Changes to a minibinder against a bacterial acyltransferase

The starting design was a helical minibinder of 63 residues, modelled lying across strands and loops of a bacterial acyltransferase. All structures and binding effects described here are computed predictions, not experimental findings.

Target sequence: MMINETSKRVIYFREHDAKVVGKGSFYLDQIVWLNGDQVVLGESVGFNFGCYVNGYGGLTIGDRSRIGPLSTIHTANHVFDDPDVPLLEQGWIKQPVTIGEDCWVAMSVCVLPGVTIGDRCVIGAGSVVTKDIPPDSVAVGNPCRVIRNRRAGRSG

Starting binder: SMIEAINEFIFLYADYYGGRVSEEEMERRSREFAHKLYGNNEELVEEFVRMAKNDPEFAMMEF

Predicted structure:
Amino acid sequence: MMINETSKRVIYFREHDAKVVGKGSFYLDQIVWLNGDQVVLGESVGFNFGCYVNGYGGLTIGDRSRIGPLSTIHTANHVFDDPDVPLLEQGWIKQPVTIGEDCWVAMSVCVLPGVTIGDRCVIGAGSVVTKDIPPDSVAVGNPCRVIRNRRAGRSG
Amino acid sequence: SMIEAINEFIFLYADYYGGRVSEEEMERRSREFAHKLYGNNEELVEEFVRMAKNDPEFAMMEF
């Protein structure tokens, strides 16, 4: 990734951009922001450029968390259980997502509907988060798996 | 792969600002990673290393 501080545009969320906008929360220009009225942002939450965020099923992100470039957050799924009904006619299942405080969701991460990422997690670049991640985790991969606990006594 | 290198750096960076990595190790491993990004452009390599060591927001704003 090239370093170019002069090309970044910090835009602070306005009060009505989300259900709750904590002080100092921002995004880097530009992102796709859908159904913000279902999104609760803590303080100083940041989204890097190219994020896709759809809060249709509900989204909560805790204080100081950072969502890296080109990451996507999904909070609902198409129903597709009936092969005799067109996909667009089967509706949606809302599955809220929670991301805790002080998390680093790195670049090109996909967070799937219904996932809870606990506080103080680091999610490695390119991960697909399909299941809950406990607090204090380092996790990576597709499917995303915890590779260590940040509080464990392991030393390397 | 490049994605593995990025993640190795992300985890190093987090460990450094969590107090688990020495300044010397941070500098060495950051430089190794920066060479993968910038090759022989030593100006960009050293700027990357300087930012990584001194700005606890740097990598989170880049990756």

The binder's helix 1 ran along target W104, the G124–A125 loop and a hydrophobic patch around V138, and its D15 paired with target R148. Helix 4 reached W104 from another side and continued toward target R66, F26 and L28. Binder Y38, F48 and F58 gathered around target I3. Each design was compared with the parent sequence, meaning the best one up to that point.

1. Checked in silico, M to K at position 60 looked like an upgrade, and it became the parent sequence. This helix 4 residue lay against target R66 and W104 both before and after. Lysine's long aliphatic stem can stand in for methionine, but the unchanged contacts did not explain the gain.

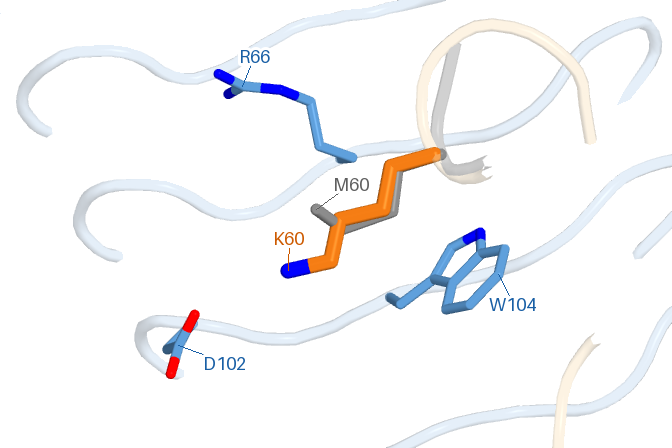
M to K at position 60 near target R66, D102 and W104, with the old side chain gray, the new one orange and target residues blue. Only one of the repeated predictions is pictured each time, with dashes for its possible hydrogen bonds; the description keeps to bonds found in a majority of the models.

2. In complex with the target, M to L at position 51 was predicted to be affinity-neutral, and the parent sequence stayed. In helix 3, methionine had only grazed target I3, whereas leucine rested against both M1 and I3. Binder F63 lost its side-chain contact with target M107, which may have offset that.

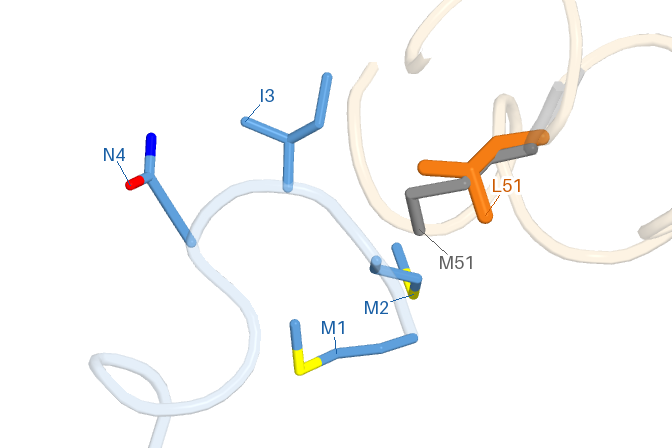
M to L at position 51, with target M1, M2, I3 and N4.

3. With A to L at position 14, the binder likely ranked alongside the parent sequence, and the change was not kept. Leucine reached from helix 1 onto target V122, which alanine had hardly met. However, binder F11 lost V122 and G124, binder E57 lost its salt bridge to R66, and binder R20 approached the like-charged target R148. The added bulk seemed to trade one contact for others.

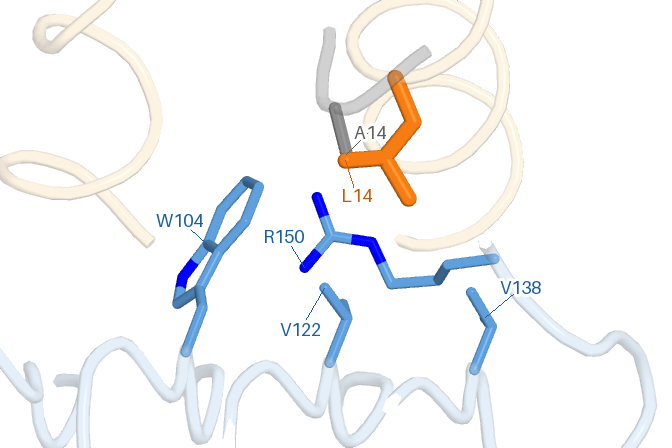
A to L at position 14, with target W104, V122, V138 and R150.

4. The predicted outcome for M to R at position 51 with M to E at position 61 was a wash, and neither was kept. R51 gained a hydrogen bond to the backbone of target I3. In helix 4, E61 retained the backbone hydrogen bond to target N48 but gave up methionine's hydrophobic contact with F26 and L28. These effects may have cancelled, or both may have been small.

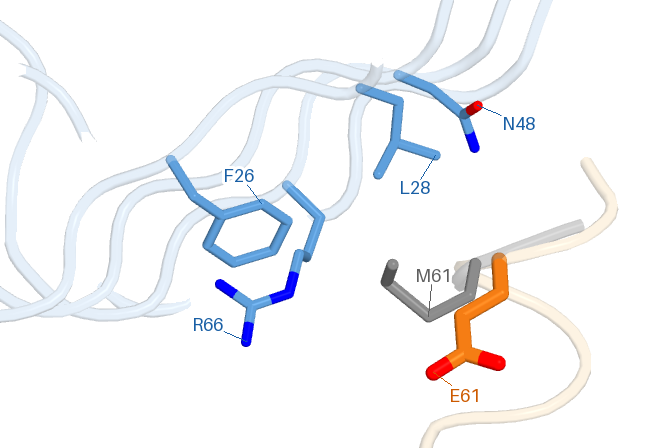
M to E at position 61, with target F26, L28, N48 and R66.

5. A to D at position 59 strongly disfavored binding in the model and was discarded. The helix 4 alanine had sat against target W104, and with aspartate the complex could not be placed reliably. A carboxylate pressed against an indole would probably lose its water with little in return.

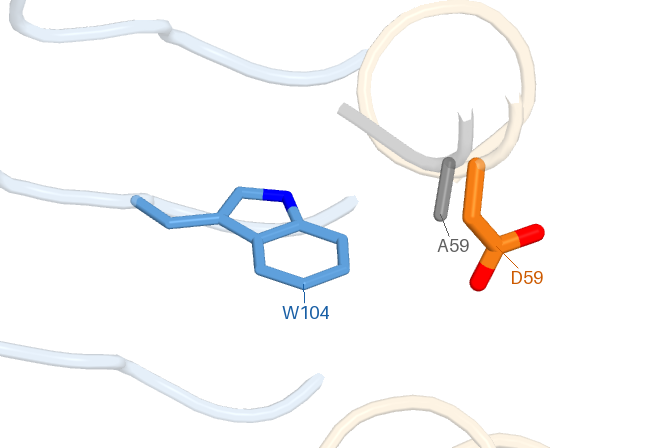
A to D at position 59, beside target W104.

6. N to D at position 7 with M to F at position 61 looked like a large downgrade in silico, and both were dropped. N7 in helix 1 had fitted against target G124 and A125, hydrogen-bonding to the A125 backbone, while M61 had lain on F26 and L28. No dependable arrangement emerged for the variant. Aspartate lacks asparagine's amide donor and phenylalanine is stiffer than methionine, so either could have been responsible.

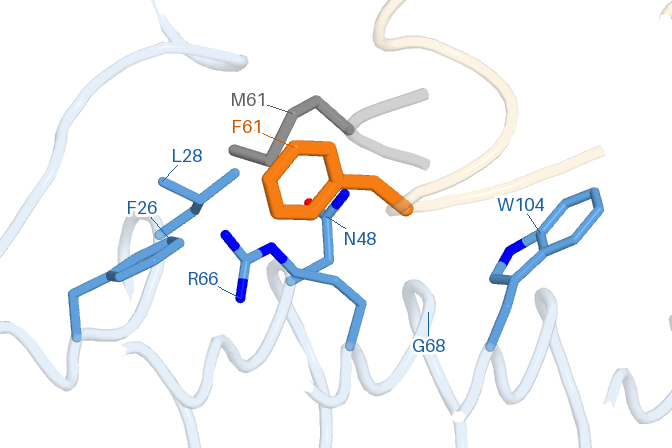
M to F at position 61, with target F26, L28, N48, R66 and W104.

7. The variant with D to Q at position 15 and E to T at position 62 had lower predicted affinity and was set aside. Q15 lost the salt bridge to target R148, and T62, in helix 4, lost the one to target K8, merely brushing N48 and P69. Binder R20 gained a hydrogen bond to the target A152 backbone but neared R148. Removing acids from beside basic residues plausibly hurt, though their shares could not be separated.

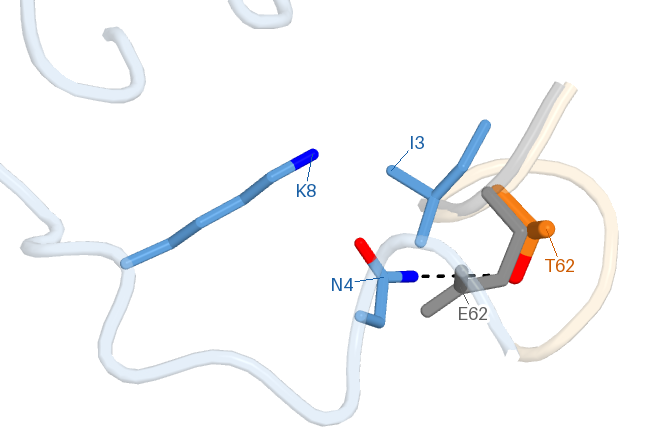
E to T at position 62, with target I3, N4 and K8.

8. With E to Y at position 57, the binder was predicted to rank below the parent sequence, which stood. The helix 4 glutamate had formed a salt bridge with target R66, and tyrosine scarcely reached that arginine. A neutral ring was apparently a poor substitute for the complementary charge.

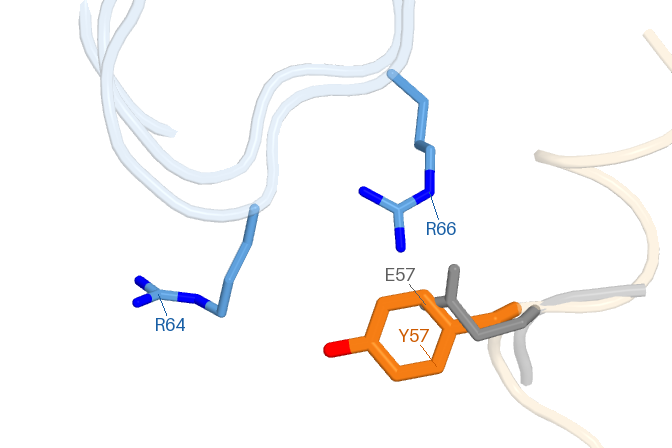
E to Y at position 57, with target R64 and R66.

9. The computed outcome for A to V at position 14 with R to D at position 20 was a gain, and both entered the parent sequence. V14 nestled against target W104 and V122. In the loop after helix 1, R20 had sat near the like-charged target R150, whereas D20 formed a salt bridge with R154. Binder F11 lost V122 and binder F63 lost side-chain contact with M107. Snug hydrophobic filling and the charge reversal were both plausible contributors, but neither was tested alone.

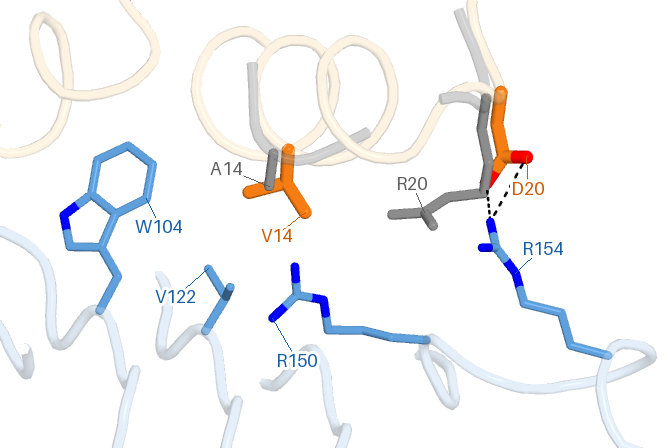
A to V at position 14 and R to D at position 20, with target W104, V122, R150 and R154.

10. N to S at position 7 disfavored binding in the prediction and was not retained. Serine preserved the hydrogen bond to the target A125 backbone but no longer filled the space against G124 and A125. Binder I6 and F11 picked up target A125 and V122 respectively, while binder G18 lost its backbone hydrogen bond to R154. The bond to A125 alone seemed insufficient without asparagine's fit.

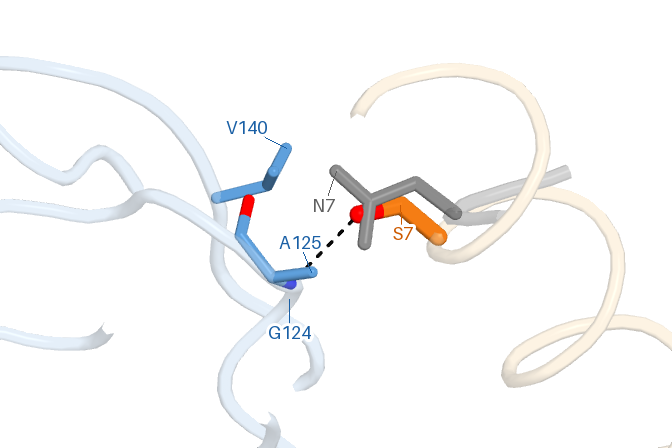
N to S at position 7, with target G124, A125 and V140.

11. F to H at position 58 came out of the calculation as a downgrade, leaving the parent sequence in place. The helix 4 phenylalanine had leaned on target I3. Histidine found no lasting partner on the target, and binder F48 lost I3 too, suggesting that the smaller, more polar ring loosened the hydrophobic cluster.

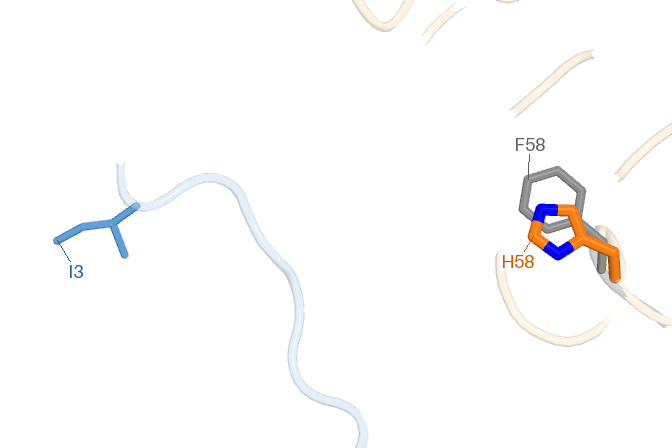
F to H at position 58, beside target I3.

12. Together, Y to A at position 38 and F to W at position 63 were predicted to reduce affinity, and neither went forward. Shortening the helix 2 tyrosine removed its contact with target I3. At the binder's C terminus, W63 kept the backbone hydrogen bond to target M107, and its side chain moved from M1 onto M107. Thinning the cluster around target I3 was a reasonable suspect, although the tryptophan could also have contributed.

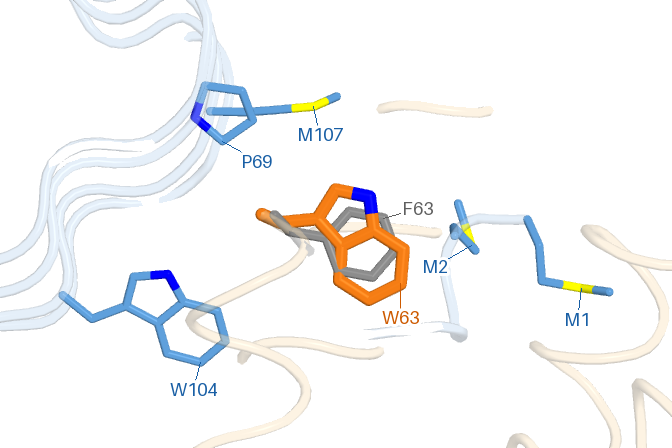
F to W at position 63, with target M1, M2, P69, W104 and M107.

13. With N to R at position 7, the binder's predicted rank fell far below the parent sequence, and the change was dropped. Arginine still hydrogen-bonded to the target A125 backbone and touched A125 and V140, but it left G124, while binder I3 gained target G126. The contacts alone did not account for so large a loss. A long, charged side chain may simply have suited this close approach to the target backbone poorly.

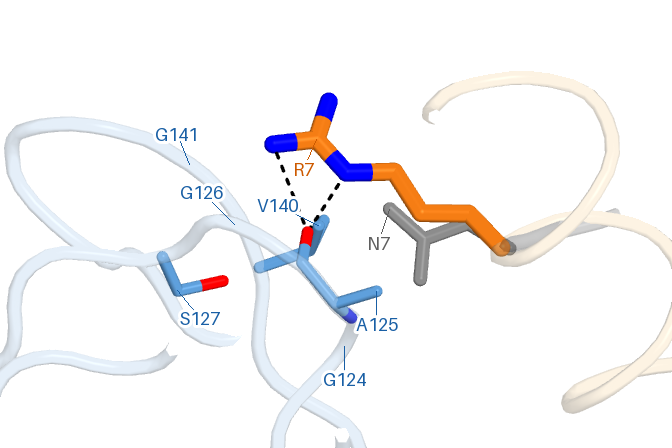
N to R at position 7, with target G124, A125, G126 and V140.

14. The modelled outcome for I to K at position 6 with E to T at position 62 was a loss, so neither was adopted. K6 in helix 1 still met target M107, while T62 again gave up the salt bridge to K8. Binder Y38, F48 and F58 all lost target I3. That disruption may have mattered, but it could not be assigned to either change.

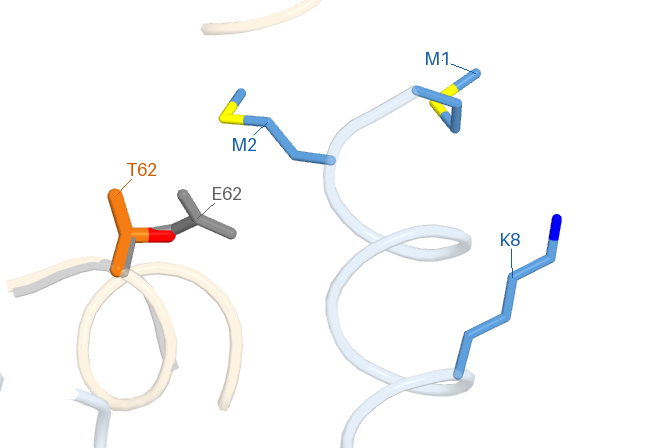
E to T at position 62, with target M1, M2 and K8.

15. G to D at position 18 favored binding in the model and was carried forward. At the end of helix 1, aspartate kept glycine's backbone hydrogen bond to target R154 and added a salt bridge to R150, which binder V14 now also contacted. Another acid probably complemented this arginine-rich patch. The gain came despite binder E62 losing its salt bridge to target K8, so that pairing appeared dispensable here.

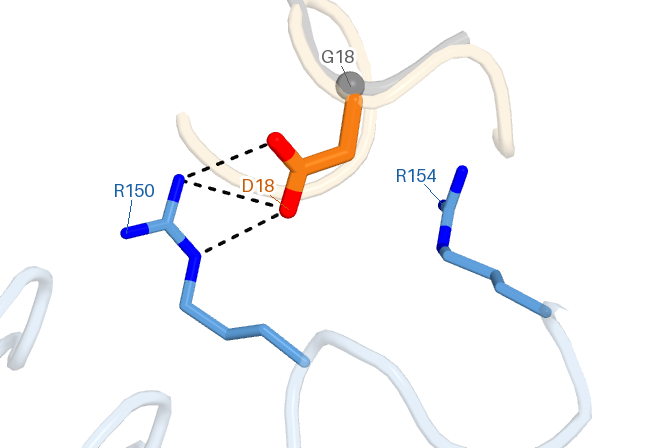
G to D at position 18, with target R150 and R154.

16. Checked in silico, I to H at position 6 with M to V at position 51 looked like a downgrade, and the parent sequence remained. I6 had by now only skimmed target M107 and A125, and histidine settled against M107. Valine lost methionine's slight contact with target I3. These small differences did not explain the result, though both new residues are generally poorer helix formers.

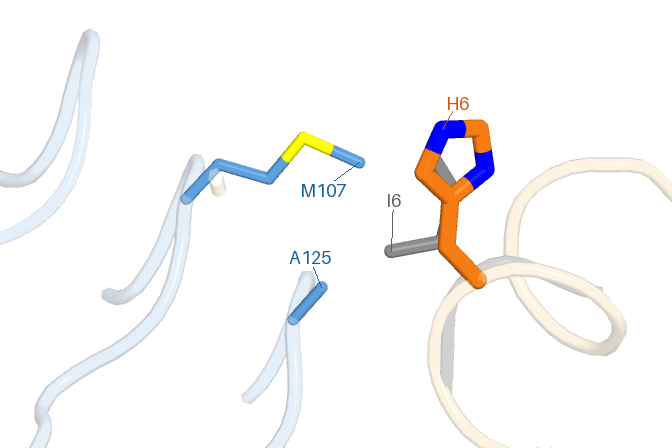
I to H at position 6, with target M107 and A125.

17. I to W at position 10 was predicted to reduce affinity sharply and was rejected. The isoleucine had sat in the middle of helix 1 against target W104, and with tryptophan the model gave no trustworthy complex. There was probably too little room for a second indole.

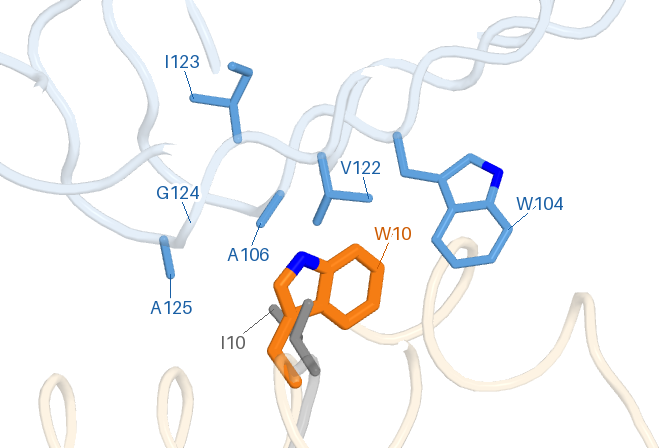
I to W at position 10, with target W104, A106, V122, G124 and A125.

The best binder overall was design 15, carrying A to V at position 14, G to D at position 18, R to D at position 20 and M to K at position 60. It was predicted to bind far better than the starting design, with a confidently modelled interface.

Final binder: SMIEAINEFIFLYVDYYDGDVSEEEMERRSREFAHKLYGNNEELVEEFVRMAKNDPEFAKMEF

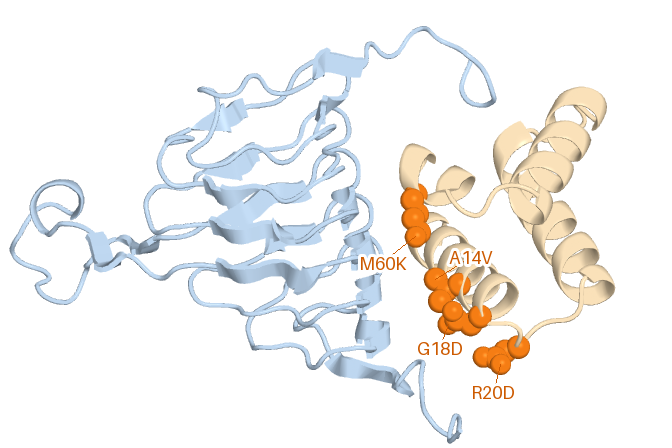
The final complex, with the target pale blue, the binder pale orange and the side chains that differed from the start as orange spheres.

For this target, the predictions favored a close hydrophobic fit around W104, supplied by binder I10, Y13, V14, A59 and the stem of K60. Binder F11 covered target V138, V140 and I147, and M61 covered F26 and L28, although its importance was unresolved. Asparagine was the best residue tried at position 7, fitting the target's G124–A125 loop while hydrogen-bonding to its backbone. Aromatic residues at binder positions 38, 48 and 58 enclosed target I3, with the clearest evidence for F58.

Around that core, the predictions favored acids facing the target's arginines: binder D15 with R148, D18 with R150, D20 with R154 and E57 with R66. They argued against extra bulk at position 10, aspartate at 59, serine or arginine at 7, and a smaller, more polar ring at 58. Added contacts alone, as with leucine at 14 or 51, brought no predicted benefit.